Engineer: The target is a phage ABA sandwich domain-containing protein from Bacillus, or possibly one domain of it.

Its sequence: MKTVQLLKSEEFEIGTTDKNGHKLRQSDFVVTQDDFEGISICQILYNSIAKEFVAMSDSNWWIPYHDLSVATERLDYVIAKEFLGLEKCGTYWGKNRTPFIRMPIEYFNPVEESTFILEKLGRQYDDLLSIKEKGCWYLTVNKKIYSEKRLGIAACLAAVDTVRNKK

The starting design, a 77-residue minibinder: MSRREEVLRIFREHKDELKPVIQRIIDNDPDTGLTPSYIFLFRSASDSDRSVGEVLLKLVEAGNPAIDAKLDELAER

The predicted pose of the binder on its target:
């Protein structure tokens, strides 16, 4: 049960924002982009080696706390606005007449709610395929393969990549 | 070619020579120009080209004289 997630999100804020001014919270997923691997999805976690909150990758690197406000974007905002084309409708993501996502903005987690993302990708591309092998998911979309330990992360990565790096 | 693009080119061509220099800077120089988080990143994940590359770029941004000297040497090859 996620009673902590039903409490005020202020309790999980880490004291800084993403590059768009949106407050970062513990466990938030963020989008990053660099010259080595392009677009990546990281998670805001406390790192005991660095003794600070960081944006942690699955590949044993992270973005230090002091760089979060210039290097990251909250994934939920990117997915809702750029990939799904939604806007704020009161406290919900939706379009003018109808909320699209049935949970409040502060509880939307596109990694956990990735069905919307996979459905939209499947409508746009004929090669959508997901395979799990040896503990990793491999998602094929638009002739690219996204490899992640969680299908929801791969789906979000593919979604962000398709809207930002058009073929 | 921008300075960033030149550094990335040198990194791709000479990373095996750059990594030991970065290690020596971190181990011996009390004023690297890096935050502690980047020092820990290198020590924990120097087998990742991304980690080494990002640390290199931070050293260049900080104007670290040892890394600038090494980059200039490698650019002449």
């Amino acid at each position: 049960m996620k009673t902590v997630q039903l409490l005020k999100s202020e309790e999980f804020e880490i004291g800084t924002t993403d590059k768009n001014g949106h407050k970062l919270r513990q466990s938030d997923f963020v989008v990053t982009q660099d010259d080595f691997e392009g677009i990546s999805i990281c998670q805001i976690l406390y790192n005991s080696i660095a003794k600070e909150f960081v944006a942690m990758s699955d590949s044993n690197w992270w973005i230090p706390y002091h760089d979060l406000s210039v290097a990251t974007e909250r994934l939920d905002y990117v997915i809702a606005k750029e990939f799904l084309g939604l806007e704020k409708c009161g406290t919900y993501w939706g379009k003018n007449r109808t909320p699209f996502i049935r949970m409040p903005i502060e509880y939307f987690n596109p990694v956990e709610e990735s069905t919307f993302i996979l459905e939209k990708l499947g409508r746009q591309y004929d090669d959508l395929l997901s395979i799990k092998e040896k503990g990793c998911w491999y998602l094929t979309v638009n002739k690219k393969i996204y490899s992640e330990k969680r299908l929801g992360i791969a789906a979000c990565l593919a979604a962000v990549d398709t809207v930002r790096n058009k073929k | 070619m921008s300075r960033r693009e030149e550094v990335l080119r040198i990194f791709r061509e000479h990373k095996d020579e750059l990594k030991p220099v970065i290690q020596r800077i971190i181990d011996n120089d009390p004023d690297t120009g890096l935050t502690p988080s980047y020092i820990f990143l290198f020590r924990s994940a120097s087998d990742s080209d991304r980690s080494v590359g990002e640390v290199l770029l931070k050293l260049v941004e900080a104007g670290n004289p040892a890394i600038d000297a090494k980059l200039d040497e490698l650019a002449e090859r």

Where is the site?

Analyst: It includes the target's strand residues N60 to I63, a loop running from D34 to E37, and loop residues I49 and A50. Every structure and binding outcome here is a computational estimate, and none has been measured.

Engineer: What happens to binding if we go with A45->Q, in the binder's second helix?

Analyst: It is predicted to get weaker. Glutamine is longer and more polar than alanine, but neither design docks reliably, so contacts can't explain the drop. The start remains the parent sequence, the one we build on.

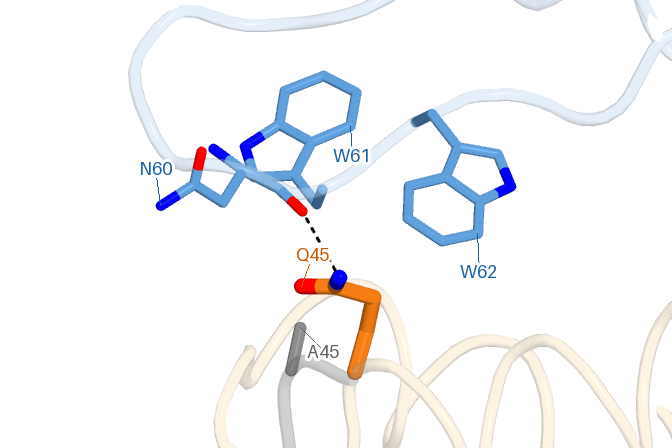
A45->Q, with the old side chain in gray, the new one in orange, and target residues N60, W61 and W62 in blue. Only one of the repeated predictions is pictured each time, with dashes for its possible hydrogen bonds; some don't hold up in repeat predictions, and the text doesn't count them.

Engineer: Is Y38->K/R50->I, in helices 2 and 3, a stronger binder than the parent sequence, or a weaker one?

Analyst: A weaker one, as modelled. One position gains a positive charge and the other loses one. The binder's placement is still uncertain, and neither mutation can be blamed alone.

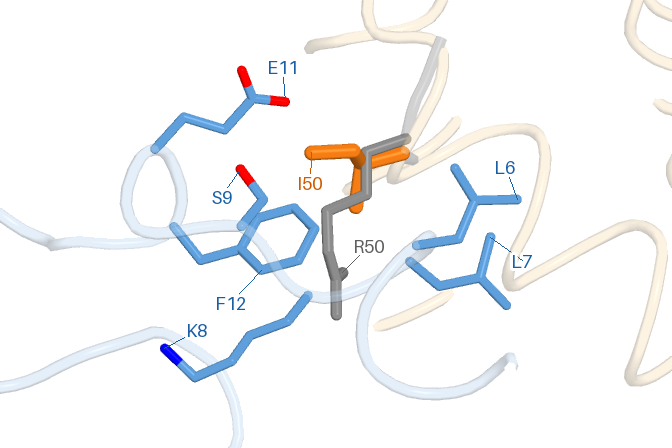
R50->I, with the old binder laid onto the new pose, near target residues L6, L7, K8, S9, E11 and F12.

Engineer: Is binding preserved, improved, or reduced following S44->Y/K58->Y, in those same helices?

Analyst: Roughly preserved, in the prediction. The added tyrosines leave the binder without a settled position, so there are no contacts to interpret. The parent sequence stays.

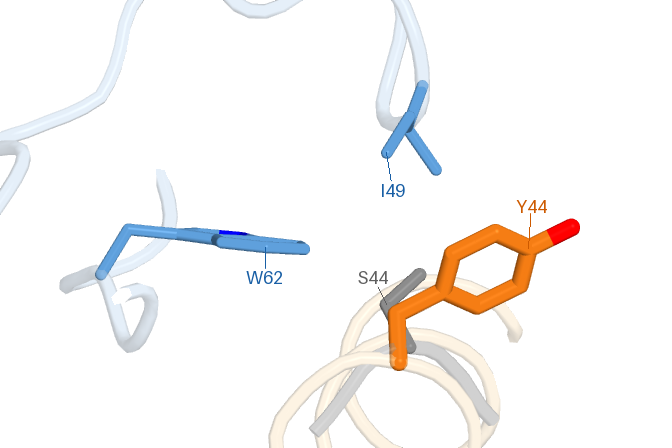
S44->Y beside target residues I49 and W62.

Engineer: What happens with L41->W/K58->V, again in helices 2 and 3?

Analyst: Predicted binding gets weaker. This step adds a bulky ring and removes a charge, but with no trustworthy arrangement before or after, the cause is unclear.

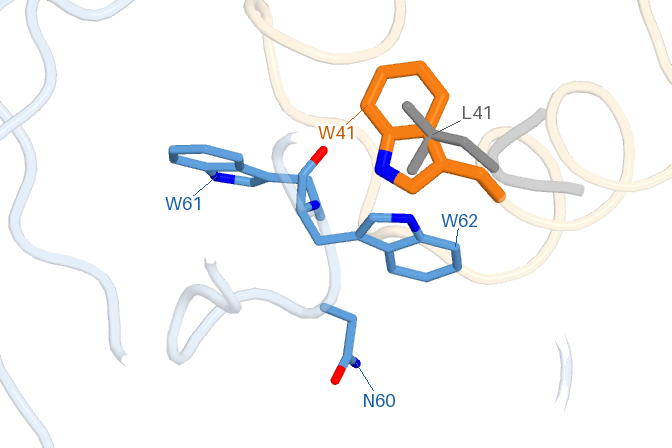
L41->W beside target residues N60, W61 and W62.

Engineer: Which better describes A45->R/R50->T, stronger or weaker?

Analyst: Weaker, by the computation. Helix 2 gains an arginine and helix 3 loses one. Docking remains unresolved, and the two effects can't be separated.

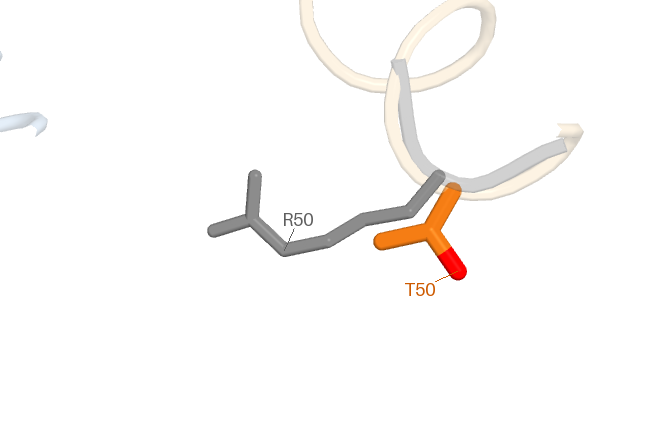
R50->T, with the old binder laid onto the new pose and no target residue close enough to draw.

Engineer: Does S44->E preserve, improve, or reduce binding?

Analyst: It improves predicted binding. The binder now takes a definite position, with E44 lying against the target's I49 and W62 and making a backbone hydrogen bond to the target's N60. Glutamate reaches further than serine, so its carbon stem may supply useful packing. This becomes the parent sequence.

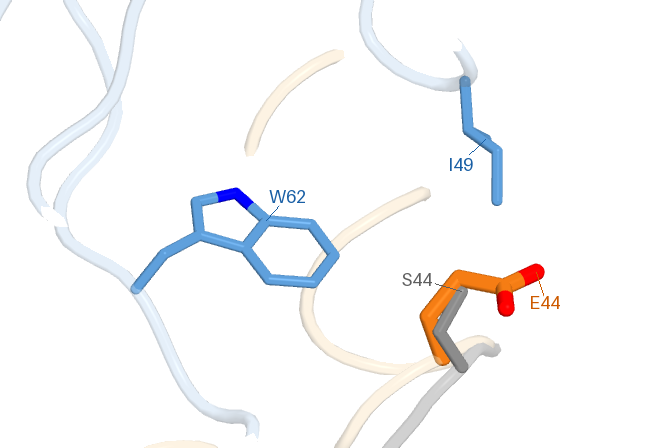
S44->E beside target residues I49 and W62.

Engineer: What happens if we go with F11->R, in helix 1?

Analyst: Binding is expected to weaken. The binder's F11 rests against the target's F36, and with arginine the complex is no longer well defined. A charged side chain is probably a poor substitute for that nonpolar contact between rings.

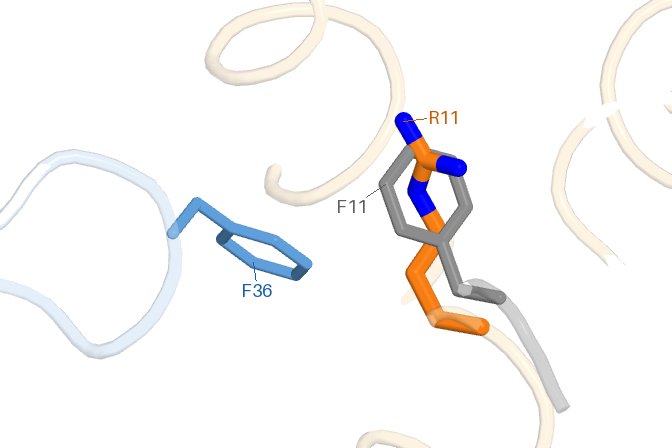
F11->R beside target residue F36.

Engineer: Is L57->S, in helix 3, stronger or weaker than the parent sequence?

Analyst: Weaker, as predicted binding goes. The binder's L57 also meets the target's F36, and the serine variant has no dependable placement. Small, polar serine likely can't cover the ring as leucine does.

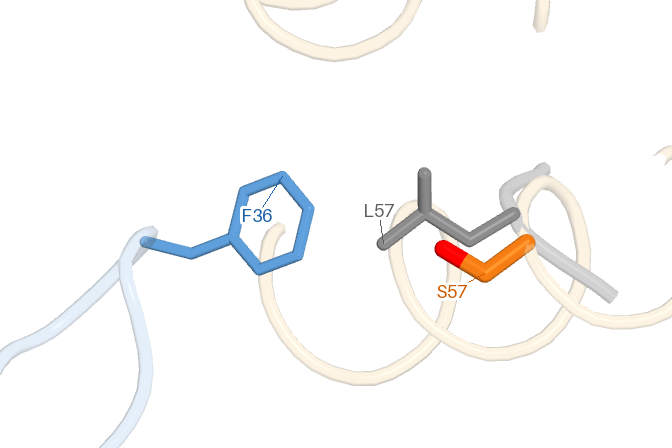
L57->S beside target residue F36.

Engineer: Is binding preserved, improved, or reduced following L8->V, in helix 1?

Analyst: Improved, in the model. Valine keeps leucine's contacts with the target's D35 and F36. Elsewhere, the binder's R12 gains a hydrogen bond to the backbone of target D35, and the binder's K58 gains a salt bridge with target D67. The shorter side chain may let the binder seat better. We carry V8 forward with E44.

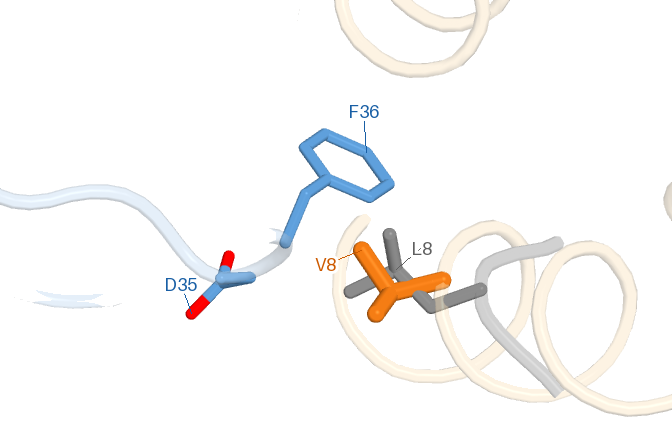
L8->V beside target residues D35 and F36.

Engineer: What does S51->Y, in helix 3, do to binding?

Analyst: It is predicted to get much weaker. Serine only grazes the target's W61, and with tyrosine the docking becomes uncertain. There may be no room for a large ring there.

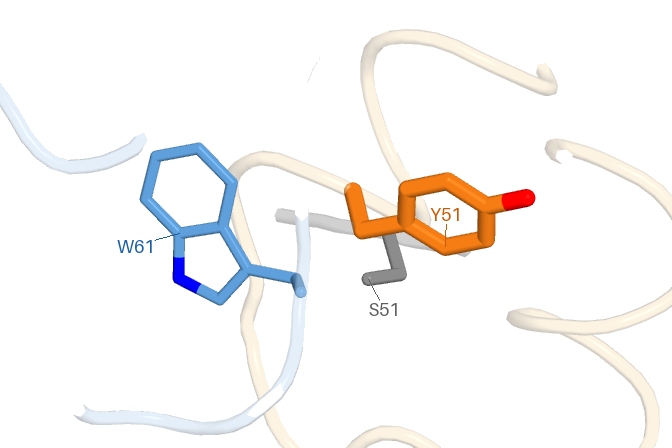
S51->Y beside target residue W61.

Engineer: Which better describes F40->I/E44->F, both in helix 2, a stronger binder or a weaker one?

Analyst: A much stronger one, computationally. The binder's F40 only brushes the target's I49, A50 and W62, whereas I40 sits against I49 and A50. The binder's F44 keeps the contact with target I49, giving up glutamate's contact with W62 and backbone bond to N60. Nonpolar cover around I49 plausibly outweighs those losses, though neither mutation can take the credit alone. Both enter the parent sequence.

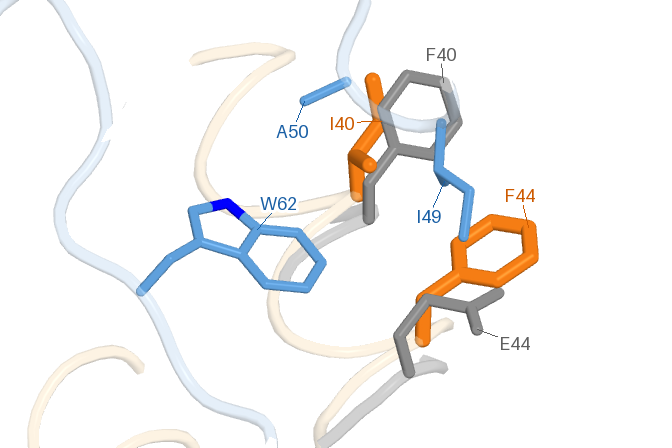
F40->I/E44->F beside target residues I49, A50 and W62.

Engineer: Does L41->Y, on that helix, preserve, improve, or reduce binding?

Analyst: It sharply reduces predicted binding. Leucine lies against the target's W62, and tyrosine reaches W61 too. The binder's S46 gains hydrogen bonds to the backbone of target S59 and N60, and packs against N60. However, binder S48 loses target W61, and binder R50 loses target F36. The larger ring may shift the interface, so new contacts needn't mean a better fit.

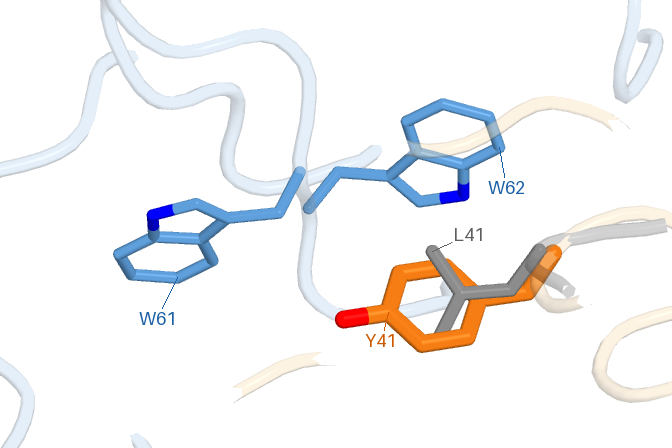
L41->Y beside target residues W61 and W62.

Engineer: What happens if we go with A45->H, a turn further along?

Analyst: Modelled binding gets much weaker. Alanine tucks against the target's W62, while histidine leaves the binder with no clear placement. The spot probably needs a small residue. That fits the glutamine and arginine results too, although arginine comes paired with another mutation.

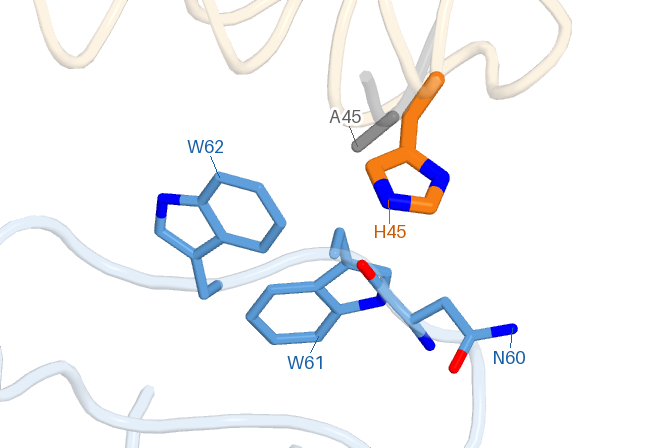
A45->H beside target residues N60, W61 and W62.

Engineer: Is R4->Y, in helix 1, stronger or weaker than the parent sequence?

Analyst: Weaker, in the prediction. Arginine forms a salt bridge with the target's D35. Tyrosine touches and hydrogen-bonds to D35 but can't pair with its charge, and the binder's V8 loses contact with that aspartate. Either loss could matter.

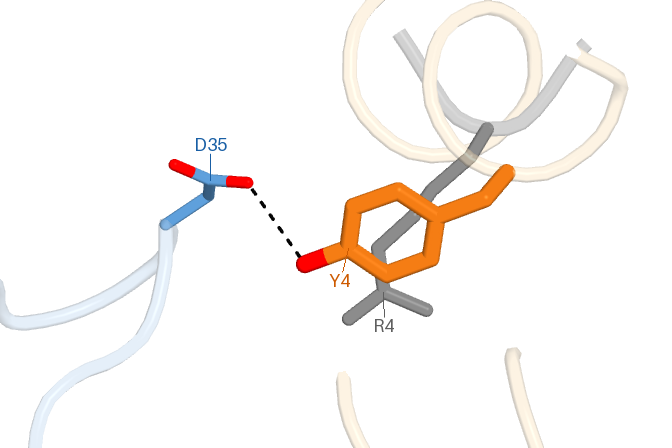
R4->Y beside target residue D35.

Engineer: Is binding preserved, improved, or reduced following R50->L, in helix 3?

Analyst: Reduced, as computed. Leucine keeps arginine's packing against the target's D34, F36, E37 and W61 but loses the salt bridge with D34, and binder S48 comes away from W61. New contacts from the binder's R4, R12 and T35 to the target's D35, F36 and H66, respectively, don't compensate. Positive charge seems valuable beside this acidic loop, consistent with the earlier paired steps that remove R50.

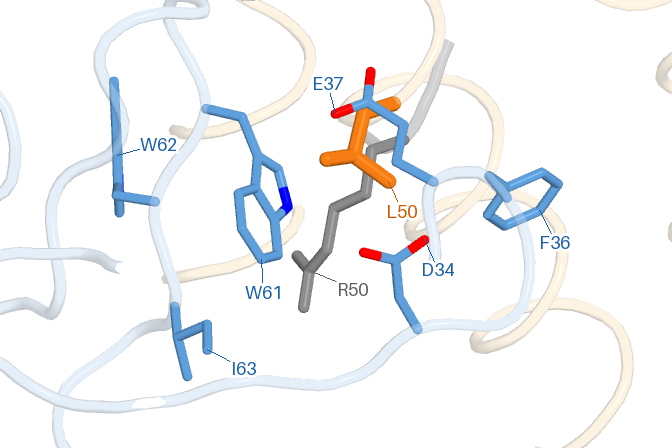
R50->L beside target residues D34, F36, E37, W61, W62 and I63.

Engineer: What happens to binding with V8->A, in helix 1?

Analyst: It is expected to get much weaker. Alanine still touches the target's F36 but no longer reaches D35, and a new hydrogen bond from binder D47 to target N60 doesn't rescue it. Since valine also beats leucine, an intermediate size appears to fit best.

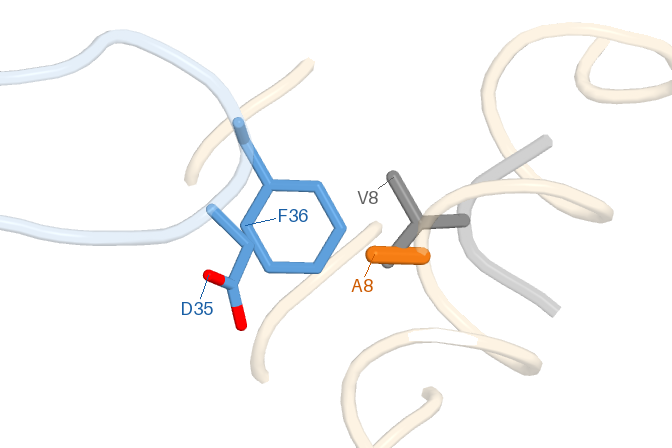
V8->A beside target residues D35 and F36.

Engineer: Which design ranks best overall?

Analyst: The one carrying L8->V/F40->I/S44->F relative to the start. Its predicted binding is far better than the starting design's, and its interface is modelled with confidence.

Its sequence: MSRREEVVRIFREHKDELKPVIQRIIDNDPDTGLTPSYIILFRFASDSDRSVGEVLLKLVEAGNPAIDAKLDELAER

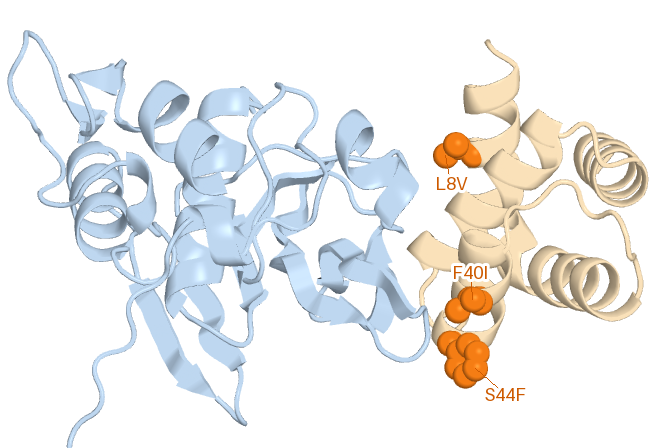
The whole final complex, with the target in pale blue, the binder in pale orange, and side chains that differ from the start as orange spheres.

Engineer: So what does this target want from a binder?

Analyst: The predictions favor nonpolar cover for the target's F36, supplied by the binder's V8, F11 and L57. They favor positive charge beside it, with binder R4 and R50 pairing with target D35 and D34. On helix 2, they favor the hydrophobic pair I40 and F44 around target I49, and leucine at 41 and a small alanine at 45 against target W62. The binder's S37 and Y38 also hydrogen-bond to target E52 and D67, though no step isolates their contribution.

The predictions argue against bulkier residues at binder positions 41, 45 and 51, polar or charged replacements at 11 and 57, removing the arginines at 4 and 50, and shrinking position 8 to alanine.